# Substitutions in a nanobody against a DUF2971 domain-containing protein

The starting design was a 123-residue nanobody (VHH), modelled against a DUF2971 domain-containing protein from Eubacteriales. All structures and binding effects described here were computed, and none was measured.

Target sequence: MMSKVPFAEYKIGFEKFLKSESGTIYVQCKTFNEALYELQELMKMVDFEKFHALSYSTSDRLYYWNFYKENTIFCLTDRGSTFTHIKHVREKGGKVFSCKGFEKRMKYFMYIDGKEGSTK

Starting design: QVQLQESGGGLVQAGGSLRLSCAASGQTSGIKGMGWFRQAPGKEREFVALINLKDGSTYYADSVQGRFTISRDNAETTVYLQMNSLKPEDTAVYYCAAWQVNDDTYIIRINYWGQGTQVTVSS

Predicted starting complex, target first:
């Protein structure tokens, strides 16, 4: 059963995380299981009204995995999401997260607002 | 355009085997991957198997790993799904899928689907 967190908390965390990364977050799928399963859970976490991360079906995710393999990057901005190859991220000096690293940063930013002793 | 023709579905007893085929025809240049999905009544369509047509790599859903094998005909754009040790929970309509690149950038993709073939595994 999928864990539920209020929509507003995920959205606030994502907006702060995105700002901390200068408007673009890069998530790498190093394994097939990350692309198939873990990325889907990430997409649910950020599937806000106008963002529509889940518009990428399982077939779409596997399409990009088929071409990029472990170099598959899921790219998130305030305008939406897309896939790219890690070489384009490294050319720009972009920081790369795992799916688990993404979740950790989301939770960090969800809880820092107005809280003393918040976890980093 | 690309047409996908599936065959090989049917009724089989649990523990049995079945082999599905999917032949791609038409403008098949640029098909870089093919695979199988399935959909049981009342459930969402789920991934089963994928083969990369460039390098031959294969990938499977956890539920079929070790029991199903995807393969291809080297001379044609035809893929097969060998299904062994079948279980009642494998009962579903099986769909062939193909991914075609329509330019050199690999950014734009086209997905094609077959009509589906019924697989029924009796206990």
């Amino acid at each position: 059963m999928m864990s539920k967190v209020p929509f507003a908390e995920y959205k606030i965390g994502f907006e702060k995380f995105l700002k901390s990364e200068s408007g673009t977050i890069y998530v790498q799928c190093k394994t097939f299981n990350e692309a198939l399963y873990e990325l889907q859970e990430l997409m649910k976490m950020v599937d806000f009204e106008k963002f529509h991360a889940l518009s990428y079906s399982t077939s779409d995710r596997l399409y990009y995995w088929n071409f990029y393999k472990e170099n598959t990057i899921f790219c998130l901005t305030d305008r939406g999401s897309t896939f790219t190859h890690i070489k384009h991220v490294r050319e720009k000096g972009g920081k790369v997260f795992s799916c688990k690293g993404f979740e950790k940063r989301m939770k960090y930013f969800m809880y820092i607002d107005g809280k003393e002793g918040s976890t980093k | 355009q690309v047409q996908l023709q599936e065959s090989g579905g049917g009724l089989v007893q649990a523990g049995g085997s079945l082999r599905l085929s999917c032949a791609a025809s038409g403008q098949t240049s640029g098909i870089k991957g093919m695979g199988w999905f399935r959909q049981a009544p009342g459930k969402e369509r789920e991934f089963v198997a994928l083969i990369n047509l460039k390098d031959g790599s294969t990938y499977y859903a956890d539920s079929v790993q070790g029991r199903f094998t995807i393969s291809r005909d080297n001379a044609e754009t035809t893929v097969y799904l060998q299904m062994n040790s079948l279980k009642p929970e494998d009962t579903a309509v099986y769909y062939c899928a193909a991914w075609q690149v329509n330019d050199d950038t690999y950014i734009i993709r086209i997905n094609y689907w077959g009509q589906g073939t019924q697989v029924t595994v009796s206990s």

Residues are numbered sequentially along each chain, without an antibody numbering scheme.

The nanobody sat on a helical, aromatic-rich stretch of the target from Thr58 to Tyr68. Its CDR3 loop covered target Ser59, Asp60, Tyr63, Tyr64 and Phe67, while CDR2 met Phe32, Trp65, Asn66 and the loop residue Lys69. The framework also took part: binder Phe37 lay against target Thr58 and Ser59, binder Phe47 against target Phe32, Leu36 and Leu62, and binder Asp62 against target Tyr37.

Every substitution was in the binder. Each variant was built on and compared with the best design so far, called the reference.

## Arg109Thr

Arg109Thr, in CDR3, was inferior to the starting design by the score. The arginine had formed a salt bridge with target Asp60 and lain along Tyr63 and Tyr64. Threonine has neither that charge nor that reach, which may be why the variant could not be placed reliably.

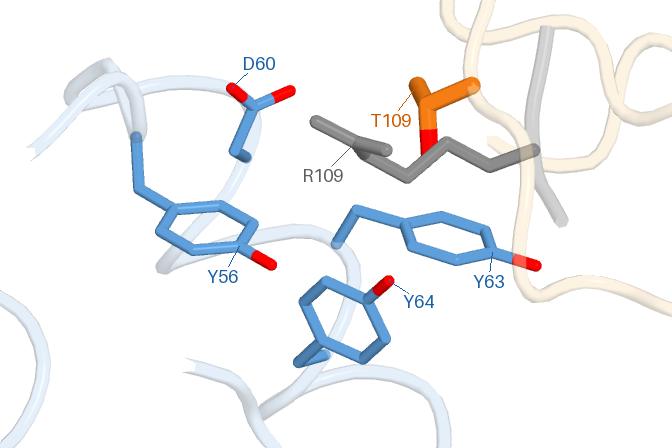
Arg109Thr, with the old side chain in gray, the new one in orange and target Tyr56, Asp60, Tyr63 and Tyr64 in blue. These views use one predicted model apiece and draw its polar contacts as dashes; the description keeps to bonds found in a majority of the models.

## Tyr106Ile

By the score, Tyr106Ile in CDR3 was far inferior. The tyrosine had rested against target Phe67, and with isoleucine no dependable binding geometry emerged. A side chain that branches close to the backbone may have fitted this part of the loop poorly.

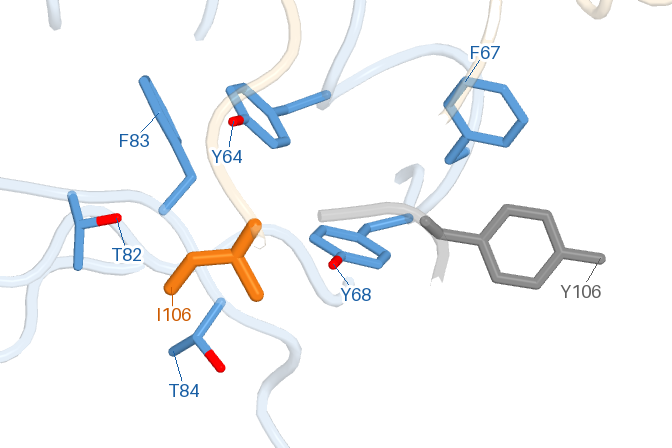
Tyr106Ile laid onto the reference pose, near target Tyr64, Phe67 and Tyr68.

## Ser57Lys

Ser57Lys in CDR2 gave a far inferior variant. The serine had only grazed target Lys69. The new arrangement was uncertain, but a lysine here would plausibly bring two positive charges together.

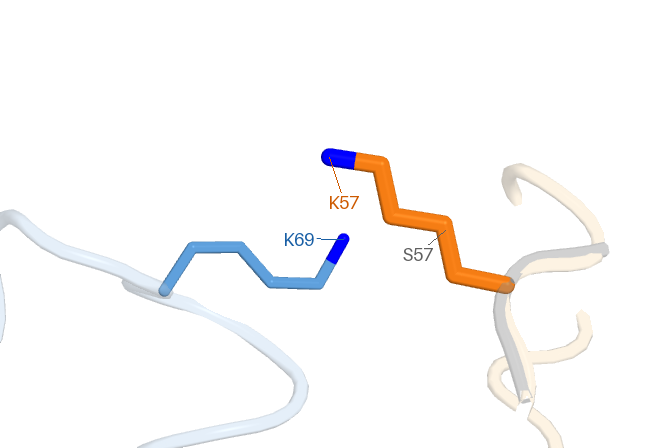
Ser57Lys laid onto the reference pose, beside target Lys69.

## Arg109Asp

The CDR3 charge reversal Arg109Asp was far inferior by the score. It replaced the salt-bridge partner of target Asp60 with a short acid, and left no trustworthy pose. Repulsion on top of lost packing would explain a larger setback than with neutral threonine.

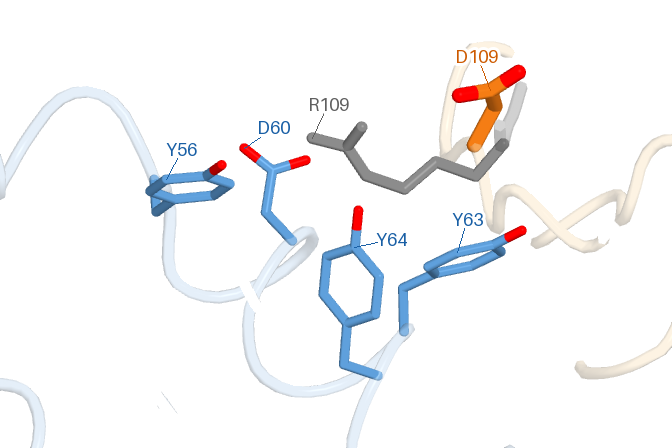
Arg109Asp laid onto the reference pose, with target Asp60, Tyr63 and Tyr64.

## Asn52Val

Asn52Val, in CDR2, proved far inferior. The asparagine had packed against target Asn66 and hydrogen-bonded to both its backbone and its side chain. Valine's side chain can make neither bond, a likely reason the model found no convincing placement.

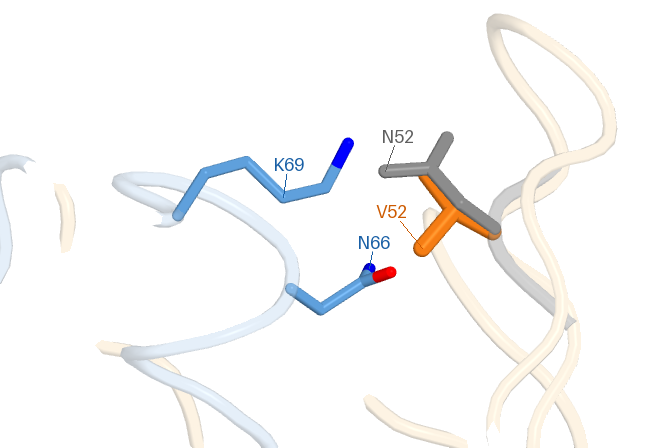
Asn52Val laid onto the reference pose, with target Asn66 and Lys69.

## Ile110Leu

Ile110Leu in CDR3 was superior by the score and became the reference. Neither residue made lasting contact with the target. Elsewhere, binder Ile108 lost its backbone hydrogen bond to target Tyr63, and binder Trp113 lost its packing against target Ser59. The contacts did not explain the gain.

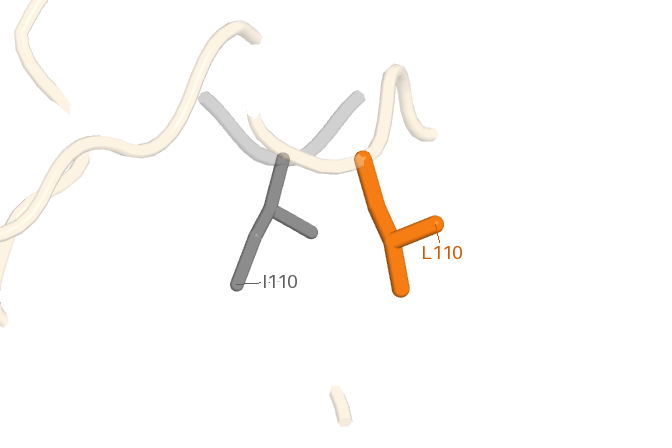
Ile110Leu, with no target residue close enough to be drawn.

## Trp99Phe

Against the new reference, Trp99Phe in CDR3 was far inferior. The tryptophan had hydrogen-bonded to the backbone and side chain of target Ser59 and leaned on Tyr63. Phenylalanine is smaller and lacks the ring NH, and the variant's pose was unreliable, suggesting that aromatic character alone was insufficient.

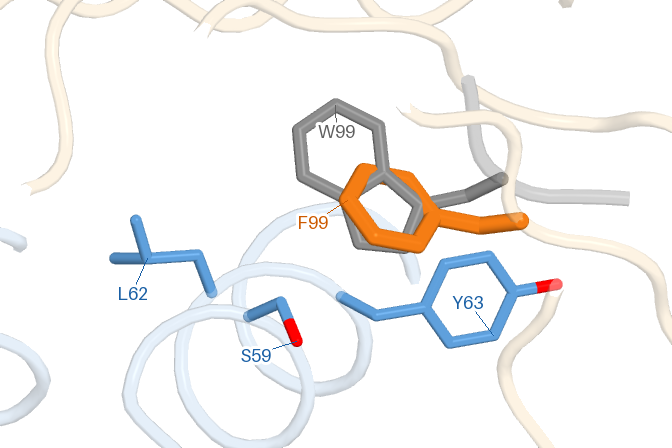
Trp99Phe with target Ser59, Leu62 and Tyr63.

## Leu50Lys/Val101Tyr

Leu50Lys/Val101Tyr, spanning CDR2 and CDR3, was far inferior by the score. Binder Leu50 had brushed target Phe32, Leu62 and Asn66, while binder Val101 had packed against target Tyr63 and Phe67. The new contacts could not be assigned with confidence. Burying a charge at position 50 may have been costly, but the two substitutions were not separated.

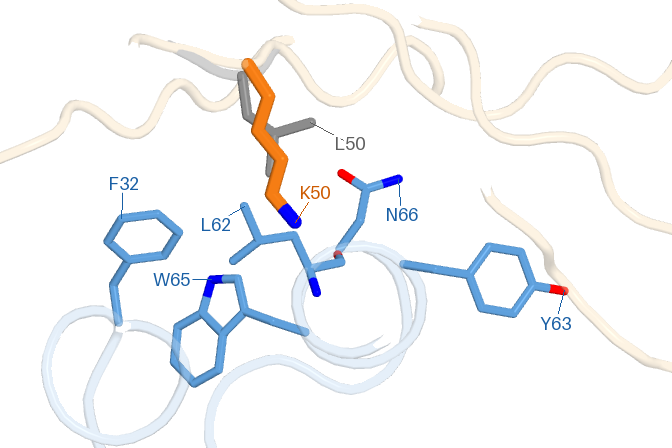
Leu50Lys laid onto the reference pose, near target Phe32, Leu62 and Asn66.

## Tyr106Phe

Tyr106Phe scored about level with the reference and was not kept. In the reference, this CDR3 tyrosine lay against target Tyr68, whereas phenylalanine reached Tyr63 and Phe67 as well. Binder Trp113 regained target Ser59, and binder Val101 lost target Tyr63. The hydroxyl appeared dispensable, and the wider contact brought no net benefit.

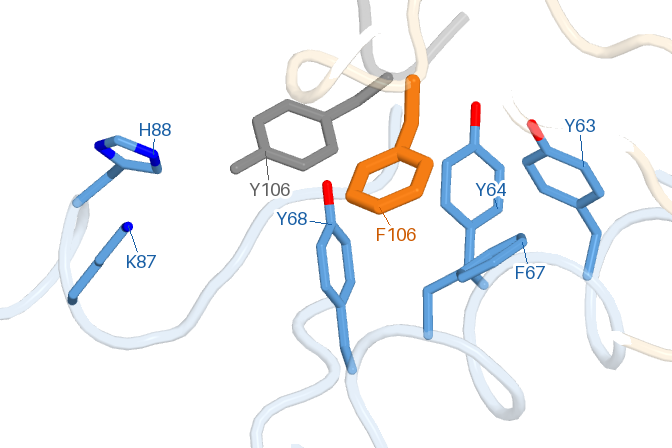
Tyr106Phe among target Tyr63, Tyr64, Phe67 and Tyr68.

## Ile107Val

With Ile107Val in CDR3 the score was essentially unchanged, and the reference stayed. Neither side chain engaged the target steadily, consistent with tolerance of a small trim. Binder Trp113 gained packing against target Ser59, while binder Ser57 and Tyr59 lost their hydrogen bond and packing, respectively, with target Lys69.

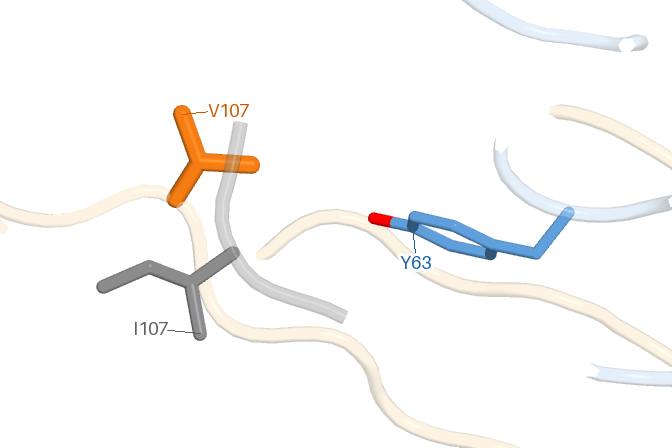
Ile107Val near target Tyr63, with the old binder laid onto the new pose.

## Tyr59Glu/Val101Pro

The pair Tyr59Glu/Val101Pro came out far inferior. In CDR2, Tyr59 had covered target Phe32, Trp65 and Lys69, and in CDR3, Val101 had met target Tyr63 and Phe67. No credible complex was obtained. Glutamate may have suited the aromatic patch poorly, proline may have distorted CDR3, or both.

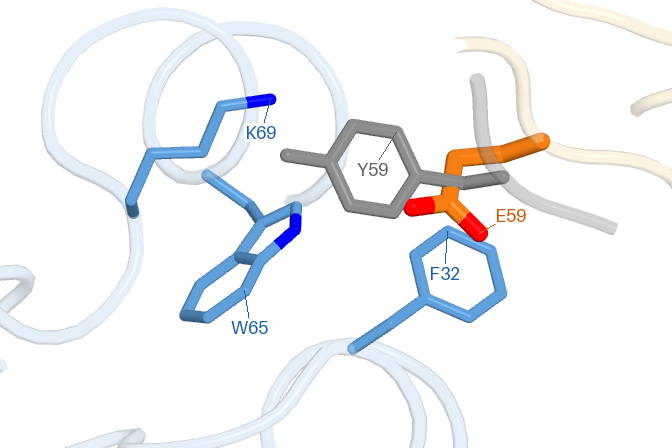
Tyr59Glu with target Phe32, Trp65 and Lys69.

## Leu50Tyr/Ser57Phe

Two CDR2 substitutions, Leu50Tyr/Ser57Phe, were together far inferior by the score. The leucine had lightly touched target Phe32, Leu62 and Asn66, and the serine had hydrogen-bonded to target Lys69. The variant's placement was uncertain. Crowding by either ring, or loss of the serine hydroxyl, could have been responsible.

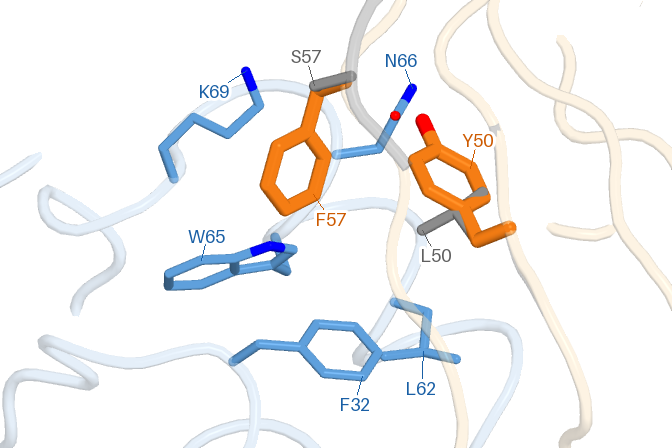
Leu50Tyr/Ser57Phe laid onto the reference pose, with target Phe32, Leu62, Trp65, Asn66 and Lys69.

## Gly33Lys

Gly33Lys in CDR1 was far inferior to the reference. The glycine had made only glancing contact with target Asn66, and the lysine variant had no well-defined pose. There was probably too little room for a long, charged side chain so near the helix.

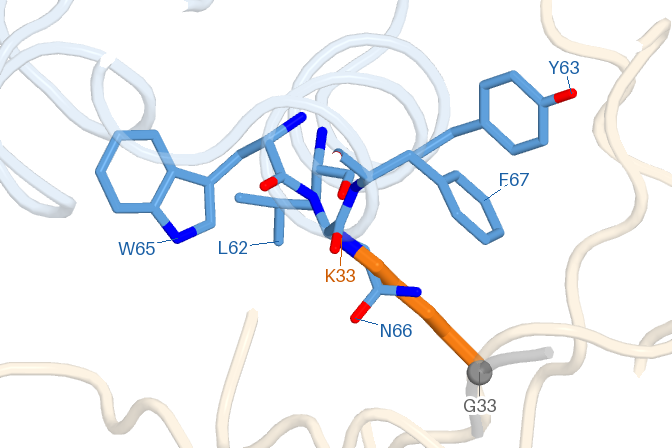
Gly33Lys laid onto the reference pose, near target Leu62, Tyr63, Asn66 and Phe67.

## Val101Tyr/Tyr106Pro

Val101Tyr/Tyr106Pro, both in CDR3, was far superior by the score and was carried forward with Leu110 as the reference. Binder Tyr101 kept the valine's packing against target Tyr63 and Phe67, and added hydrogen bonds to the Tyr63 backbone and to Asn66. Binder Pro106 nestled against target Tyr63, Tyr64, Phe67 and Tyr68, where the tyrosine had met only Tyr68.

Nearby, the backbones of binder Gln100 and Ile108 gained hydrogen bonds to target Tyr63, and binder Asn111 gained one to target Asp60. Binder Tyr59 lost its packing against target Lys69.

Proline sits well on aromatic faces and restricts the backbone, so it may have shaped the loop to this patch. Neither substitution was tested alone, however, and the gain belonged to the pair. Tyr101 had also been present in the far inferior variant with Lys50, so the accompanying substitution mattered.

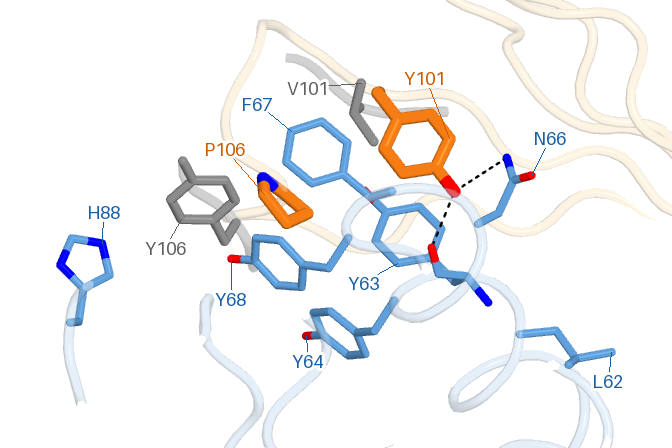
Val101Tyr/Tyr106Pro with target Tyr63, Tyr64, Asn66, Phe67 and Tyr68.

## Asp55Ile

Compared with this reference, Asp55Ile in CDR2 was far inferior. The aspartate had formed a salt bridge with target Lys69. Isoleucine offers that charge no partner, which probably contributed to the lack of a reliable pose.

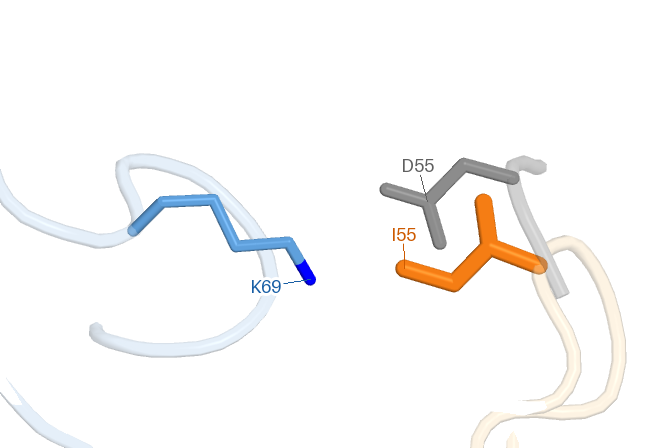
Asp55Ile beside target Lys69.

## Leu50Met/Tyr101Phe

By the score, Leu50Met/Tyr101Phe was inferior, and it was set aside. In CDR2, methionine packed against target Phe32 and Asn66, which leucine had only skimmed. In CDR3, phenylalanine still lay against target Tyr63 and Phe67, but the tyrosine's hydrogen bonds vanished, as did the backbone bond from binder Gln100 to target Tyr63. This pointed to the missing hydroxyl, although a cost from methionine could not be excluded.

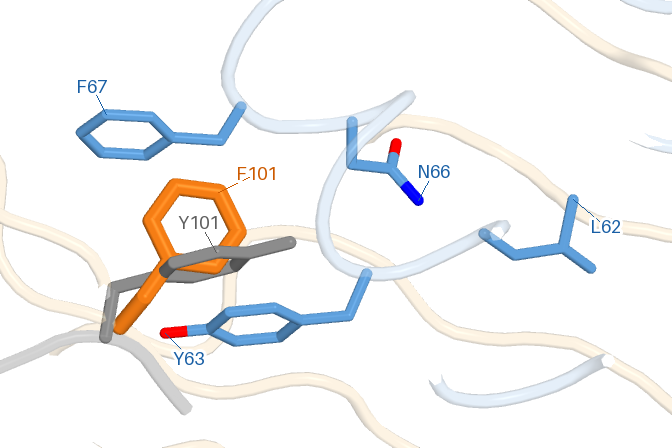
Tyr101Phe with target Leu62, Tyr63, Asn66 and Phe67.

## Trp99Leu

Trp99Leu in CDR3 gave a variant far inferior by the score. It removed the ring that had lain against target Tyr63 and the side chain's ability to hydrogen-bond to Ser59, and the complex became uncertain. As with phenylalanine, a smaller, purely hydrophobic residue seemed unable to stand in for tryptophan.

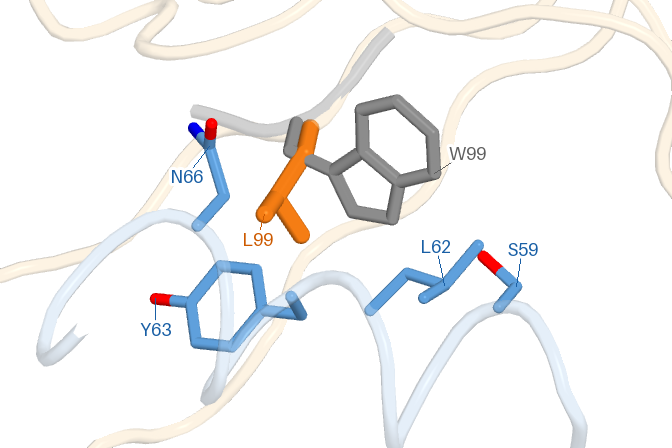
Trp99Leu laid onto the reference pose, with target Ser59, Leu62, Tyr63 and Asn66.

## Val101Tyr/Tyr106Pro/Ile110Leu in the complex

The best design overall carried Val101Tyr/Tyr106Pro/Ile110Leu, all in CDR3. It was far superior to the starting design by the score, and its interface was predicted with moderate confidence.

Final design: QVQLQESGGGLVQAGGSLRLSCAASGQTSGIKGMGWFRQAPGKEREFVALINLKDGSTYYADSVQGRFTISRDNAETTVYLQMNSLKPEDTAVYYCAAWQYNDDTPIIRLNYWGQGTQVTVSS

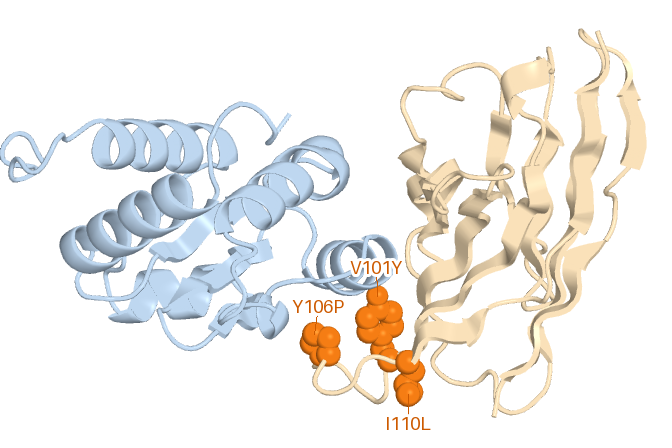
The whole final complex, with the target in pale blue, the binder in pale orange and the side chains that differ from the start as orange spheres.

## What this target wants from a binder

The predictions favored a CDR3 that covered the target's aromatic patch of Tyr63, Tyr64, Phe67 and Tyr68 while pairing with the polar groups around it. That meant tryptophan at binder position 99 for target Ser59 and Tyr63, and a long, positive arginine at 109 for target Asp60. Tyrosine at 101 and proline at 106 were favored together, supplying hydrogen bonds and compact packing. Leucine was preferred to isoleucine at 110, for reasons the contacts did not show.

In CDR2, the models favored asparagine at 52 for target Asn66, and aspartate at 55 with a small, polar serine at 57 for target Lys69. The best design also retained glycine at 33, leucine at 50 and tyrosine at 59, the last against target Phe32 and Trp65. Binder Lys32 and framework residues Phe37, Phe47, Asp62 and Trp113 made contacts too, but were never varied.

The predictions argued against lysine at binder position 33 or 57, threonine or aspartate at 109, isoleucine at 106, and purely hydrophobic replacements at 52, 55 or 99. Lysine, tyrosine or methionine at 50, phenylalanine at 57, glutamate at 59 and proline or phenylalanine at 101 were tried only in pairs, so their individual costs remained uncertain. Aromatic as this site was, every variant that traded a hydrogen-bonding or salt-bridging side chain for a nonpolar one was predicted to be inferior.